# Designing a minibinder for Tubby C 2

A phenylalanine on a surface loop is the landmark of this site on Tubby C 2, a protein from Blautia. Other hydrophobic loop residues lie nearby, along with positively charged lysines and arginines. The binder is a helical miniprotein of 64 residues. All structures and binding effects here are predicted by computation, not measured in a laboratory.

Target sequence (possibly one domain of the protein): MKLLIKQRVFSWTDTYDVYDENGTPKYFVKGEFLSIGHKIHIYRHDTGEEVGMVREKLMTVMPRFELIVEGRTMGSIQKRFSLFKPKYEIDYNDWRVEGDFLEWDYDVRQECCPIMHIRKEPFHWGDTYVIDYACRDDELIGLLTVIAIDAANCSDGN

Starting binder: SPRLTQNIIDLAEATQRLIDYLRDVAQNGKPIDPDELDRLMNAVFDAHNAVMDQIEREIEEAAQ

The binder engages through its second helix. Its Met41, Asn42 and Phe45 gather around target Phe81, while its Asp46, Asp53 and Glu56 form salt bridges with target Arg80, Arg64 and Lys57, respectively. Each design mutates the reference, meaning the best binder so far, and is compared with it.

## Design 1

Binder Phe45, Met52 and Asp53 all change to Trp, and predicted affinity is lower. In the reference, Phe45 lies against target Val61, Met62 and Phe81, Met52 touches target Met59, and Asp53 pairs with target Arg64. The mutant cannot be placed reliably. Three bulky rings may crowd the interface, and one charge pair is forfeited.

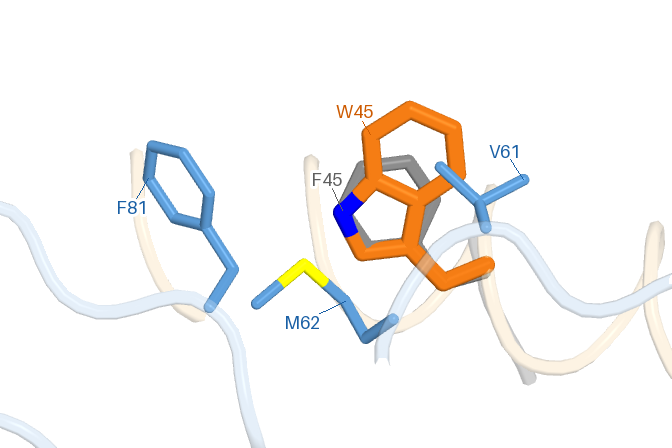
Phe45 to Trp beside target Val61, Met62 and Phe81, with the old side chain gray, the new one orange and target residues blue. Here and below, any dashes link polar atoms that lie close in one sampled model; some don't hold up in repeat predictions, and the text doesn't count them.

## Design 2

Phe45 to Trp alone is computed to be unfavorable. Again no dependable binding mode emerges. Tryptophan is aromatic too, but its double ring may be too large for the space among target Val61, Met62 and Phe81.

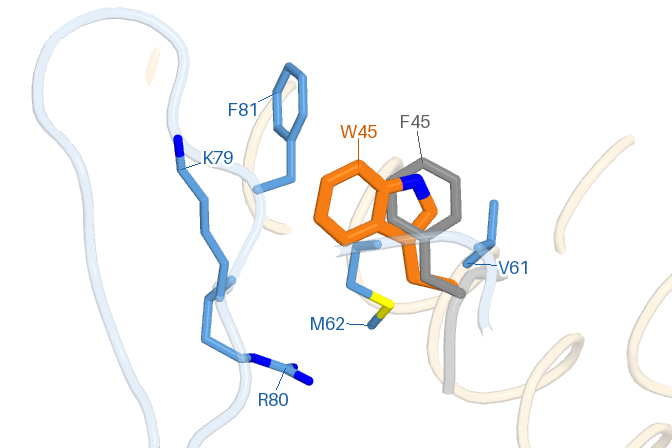
Phe45 to Trp with target Val61, Met62, Lys79, Arg80 and Phe81.

## Design 3

Asp38 to His, Asp46 to Gln and His48 to Tyr together are predicted to diminish binding. Originally, Asp38 and His48 hydrogen-bond to the target backbone at Leu83 and Met59, respectively, and Asp46 pairs with target Arg80. The new arrangement is uncertain. Removing two acids opposite a basic surface is a plausible cause.

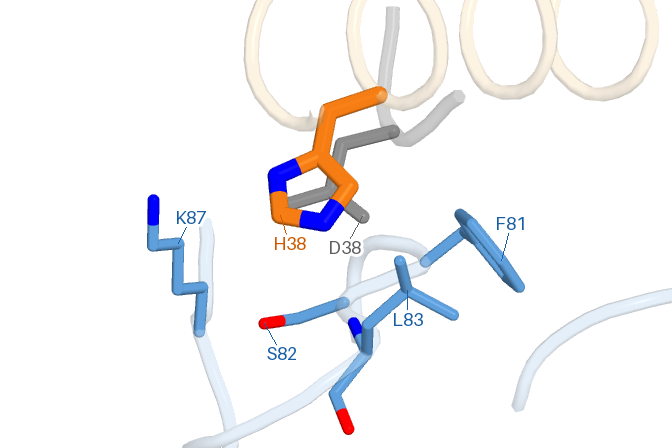
Asp38 to His near target Phe81, Ser82, Leu83 and Lys87.

## Design 4

With Asp38 to Glu, Asn42 to Val and Met52 to Leu, the design comes out behind in the prediction. Its placement is unreliable, and no single mutation can be blamed. Valine cannot reproduce the hydrogen bond from the Asn42 side chain to the backbone of target Phe81, and leucine has less reach than methionine toward target Met59.

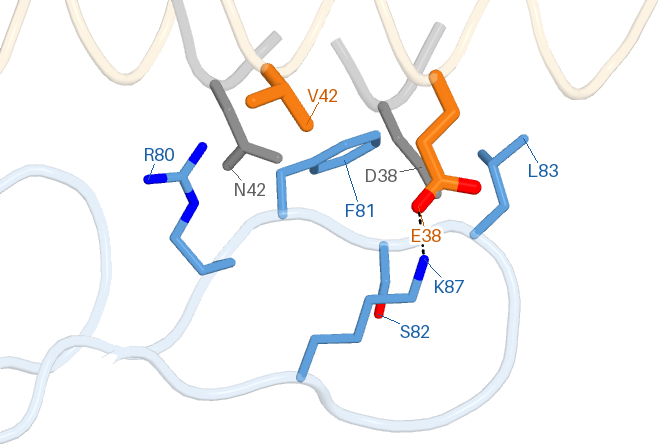
Asp38 to Glu and Asn42 to Val with target Arg80, Phe81, Ser82, Leu83 and Lys87.

## Design 5

Asp46 to Tyr is predicted to destabilize the complex. The model no longer settles on a position for the binder. A neutral ring cannot replace the salt bridge to target Arg80, which suggests that a small acid suits this spot.

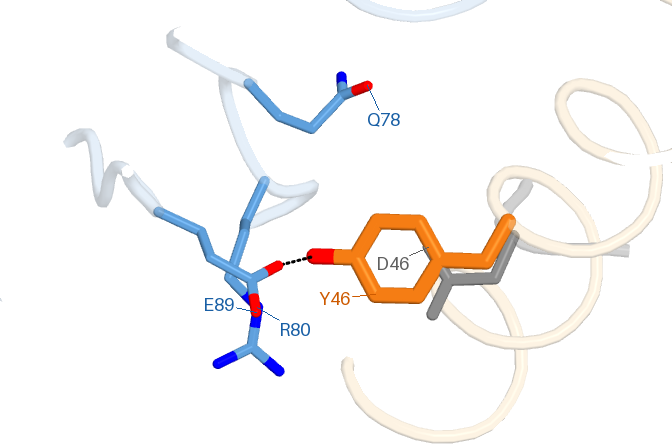
Asp46 to Tyr near target Gln78, Arg80 and Glu89.

## Design 6

Asp38 to Glu alone is predicted to boost binding greatly. Like aspartate, glutamate touches target Phe81 and Ser82 and hydrogen-bonds to the Leu83 backbone. It also rests against Leu83 and forms a salt bridge with target Lys87. One extra methylene apparently brings the charge within reach of that lysine, so the setback in design 4 probably arose from the accompanying mutations. This becomes the reference.

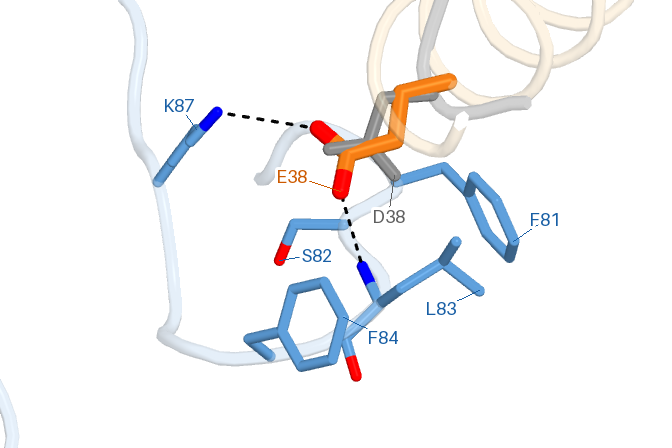
Asp38 to Glu with target Phe81, Ser82, Leu83, Phe84 and Lys87.

## Design 7

Thr5 to Val, in the first helix, comes out behind in the prediction. Neither residue makes lasting contact with the target. Elsewhere, binder Asn49 trades its hydrogen bond to target Gln78 for contacts with Thr60 and the Val61 backbone, and binder His48 loses its bond to the target Met59 backbone. How a distant mutation would cause this is unclear.

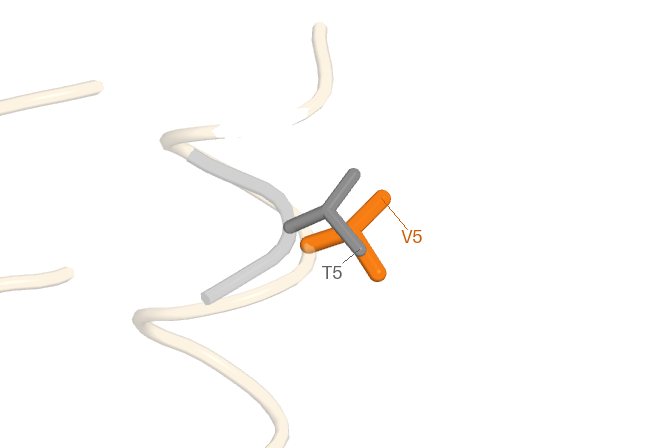
Thr5 to Val, with no target residue close enough to draw.

## Design 8

Combining Asp10 to Asn, Leu37 to Phe and Asn49 to Asp is computed to be favorable. Position 10 stays off the interface. Leu37 touched only target Leu83, whereas Phe37 also reaches Phe81. Asp49 leaves target Gln78 to touch Thr60, hydrogen-bond to the Val61 backbone and pair with Arg64. Binder Asp53 gains a salt bridge to target Lys57, while binder His48 loses its backbone hydrogen bond.

Added aromatic packing and charge pairing could both contribute. All three mutations enter the reference.

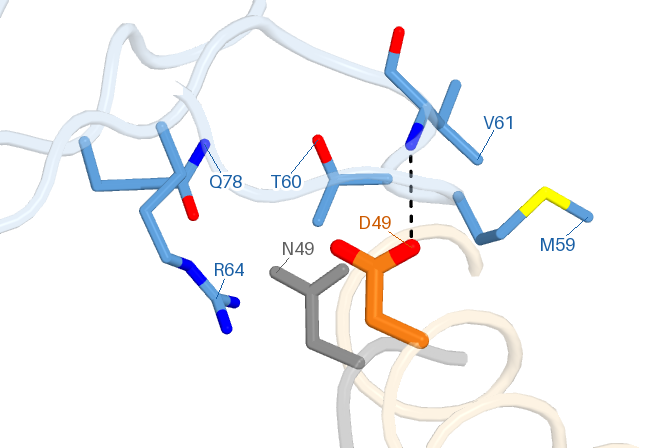
Asn49 to Asp among target Met59, Thr60, Val61, Arg64 and Gln78.

## Design 9

Phe37 to Leu, Glu38 to Phe, Met41 to Ile and Glu56 to Lys give much lower predicted affinity. Leu37 disengages, and Ile41 still touches target Phe81. Phe38 lies against target Phe81 and Leu83 but loses the backbone hydrogen bond and the Lys87 salt bridge. Lys56 cannot pair with target Lys57, and binder Pro34 slips off target Phe84. A new bond from the binder backbone at Asn42 to target Arg80 evidently does not compensate.

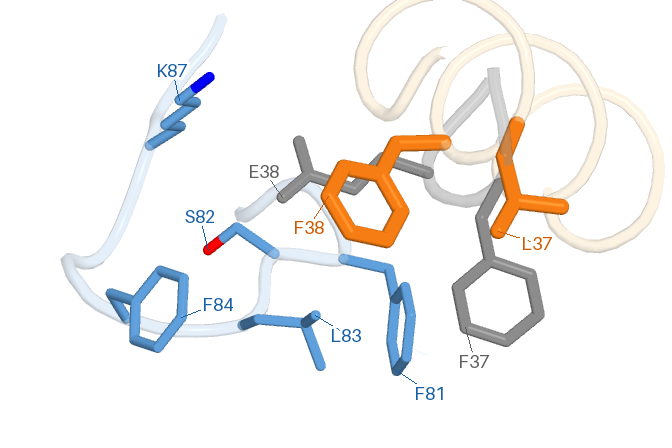
Glu38 to Phe and Phe37 to Leu with target Phe81, Ser82, Leu83, Phe84 and Lys87.

## Design 10

Thr5 to Val, applied to the current reference, leaves predicted binding essentially unchanged. The position remains away from the target, and the mutation is not kept. Set beside design 7, this shows that a mutation's computed effect can depend on its background.

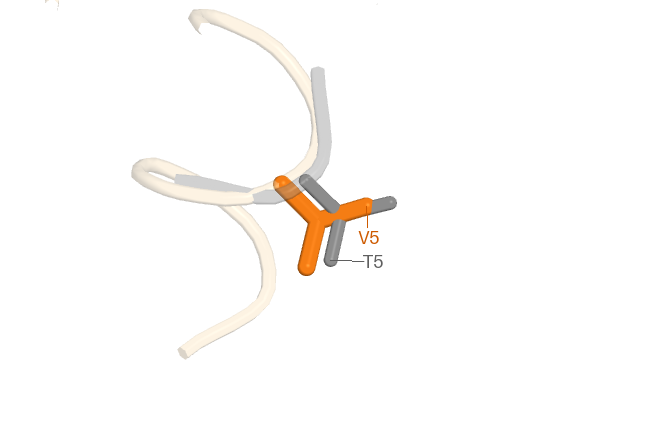
Thr5 to Val, with no target residue nearby to show.

## Design 11

Glu38 to His, Asp49 to Gly and Glu56 to Asp are predicted to destabilize the complex severely. His38 keeps glutamate's packing and backbone hydrogen bond but not its salt bridge to target Lys87. Gly49 gives up target Thr60, Val61 and Arg64, and the shorter Asp56 only grazes target Lys57. Lost charge pairing is a likely cause, and glycine may also loosen the helix.

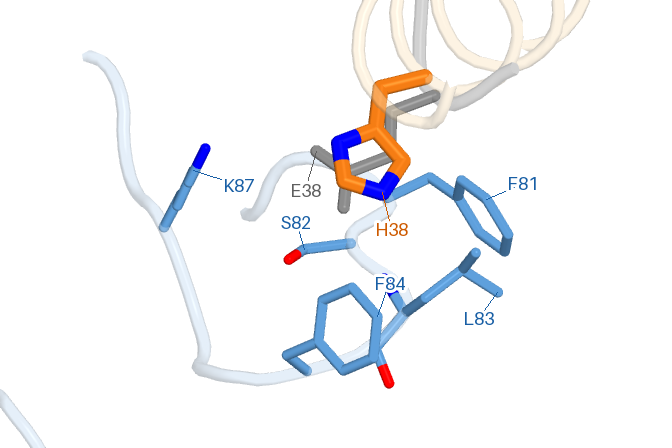
Glu38 to His with target Phe81, Ser82, Leu83, Phe84 and Lys87.

## Design 12

With Asn7 to Pro, Ile32 to Leu, Glu56 to Thr and Glu58 to Asp, predicted affinity is higher. Position 7 in the first helix, 32 in a loop and 58 in the second helix make no stable target contact before or after. Thr56 even surrenders the salt bridge to target Lys57, although binder Asp53 still pairs with that lysine. The contacts do not explain the gain. All four mutations join the reference.

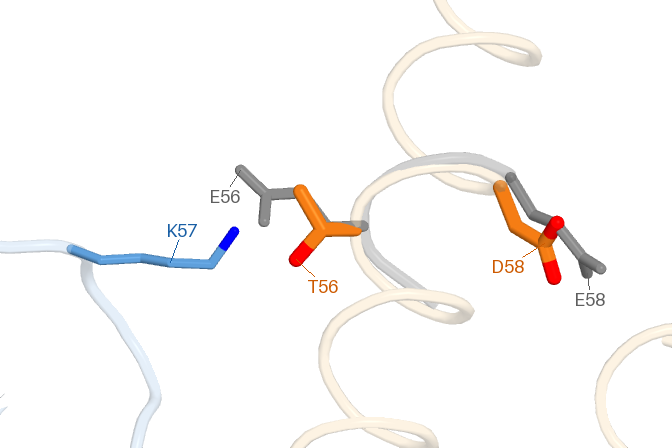
Glu56 to Thr and Glu58 to Asp, shown with target Lys57.

## Design 13

Phe37 to Leu, Phe45 to Met and Met52 to Ile together come out far behind in the prediction. Leu37 keeps target Leu83 but loses Phe81. Met45 keeps target Val61 and Met62 but exchanges Phe81 for Gln78 and Arg80. Ile52 still touches target Met59. Stripping both aromatic partners from target Phe81 is the likeliest explanation.

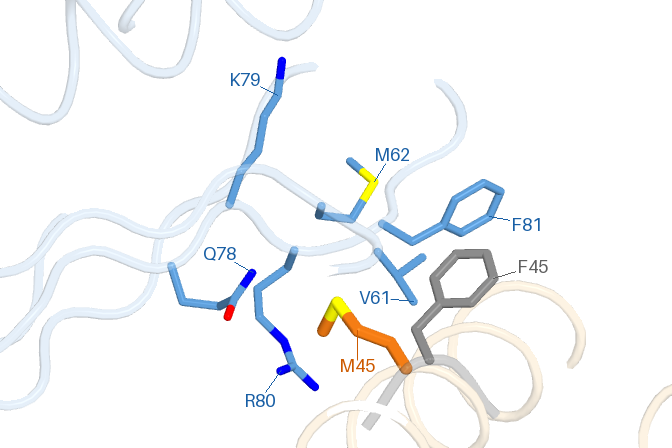
Phe45 to Met with target Val61, Met62, Gln78, Lys79, Arg80 and Phe81.

## Design 14

Asp35 to Glu, Asn42 to Thr and Asp49 to Asn are computed to be strongly unfavorable. In the reference, Asp35 only brushes target Lys87, while Asn42 and Asp49 hydrogen-bond to the target backbone at Phe81 and Val61, respectively. The mutant has no trustworthy placement. Threonine may be too short to replace Asn42, echoing valine in design 4, though neither is tested alone.

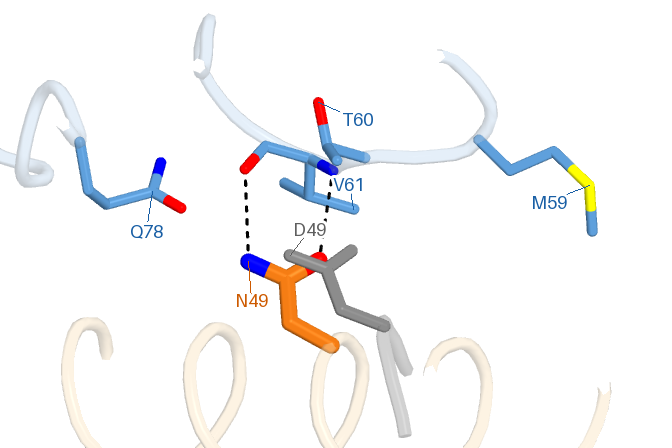
Asp49 to Asn near target Met59, Thr60, Val61 and Gln78.

## Design 15

Phe37 to Tyr is about neutral in the prediction. Both rings rest on target Phe81 and Leu83, so the added hydroxyl seems tolerated without offering anything. The reference keeps Phe37.

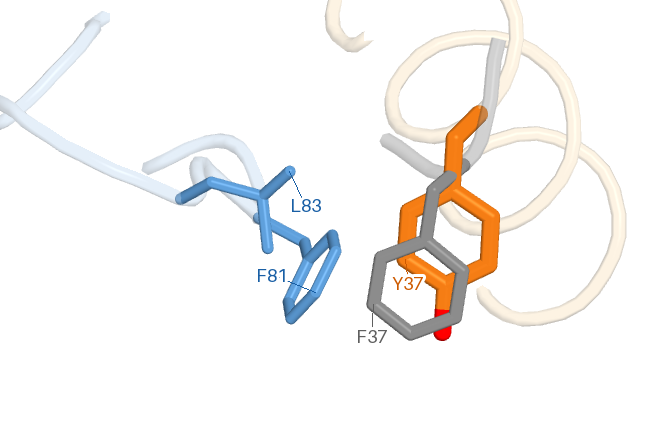
Phe37 to Tyr against target Phe81 and Leu83.

## Design 16

Asp35 to Glu, Phe37 to Leu and Asp53 to Gly are predicted to diminish binding. Glu35 loses a marginal contact with target Lys87. Leu37 leaves target Phe81 and scarcely reaches Leu83, while Gly53 removes the salt bridge to target Lys57. Both the missing ring and the missing charge plausibly matter.

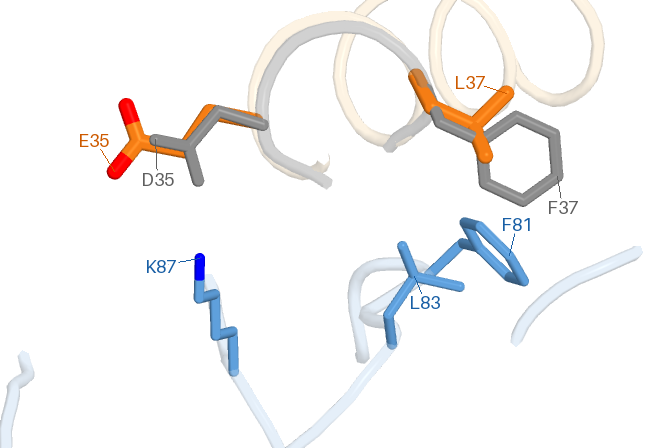
Phe37 to Leu and Asp35 to Glu with target Phe81, Leu83 and Lys87.

## The best design

Design 12, which accumulates the mutations of designs 6 and 8, is the best overall. Its interface is confidently modelled, and its predicted affinity is far higher than that of the starting binder.

Final sequence: SPRLTQPIINLAEATQRLIDYLRDVAQNGKPLDPDEFERLMNAVFDAHDAVMDQITRDIEEAAQ

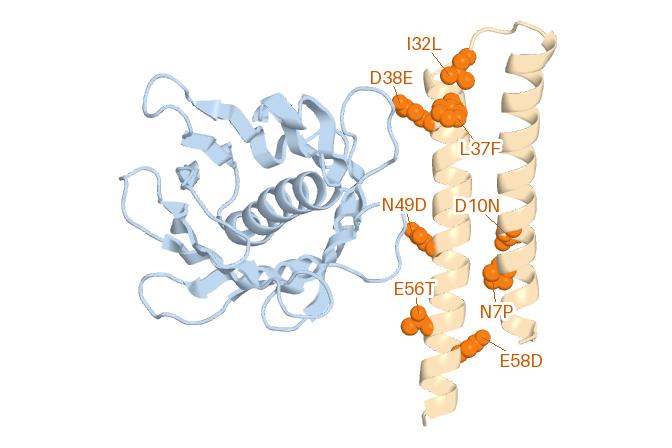
The final complex, with the target pale blue, the binder pale orange and side chains that differ from the start as orange spheres.

## What the target wants

The predictions favor surrounding target Phe81 with hydrophobic side chains: Phe or Tyr at binder position 37, Met at 41 and Phe at 45. Binder Pro34, His48 and Met52 extend the packing to target Phe84, Val61 and Met59, respectively.

They also favor well-placed acids. The clearest case is binder Glu38, long enough to reach target Lys87 while bonding to the Leu83 backbone. Binder Asp46 pairs with target Arg80, and binder Asp53 with target Lys57, whereas the acid at position 56 appears dispensable. Binder Asn42 and Asp49 supply further hydrogen bonds to the target backbone.

The clearest changes to avoid are Trp at 45 and Tyr at 46, each computed to be unfavorable alone. Combined mutations also warn, less directly, against returning to Leu at 37, removing the acid at 38, putting β-branched residues at 42 and placing glycine in the binding helix.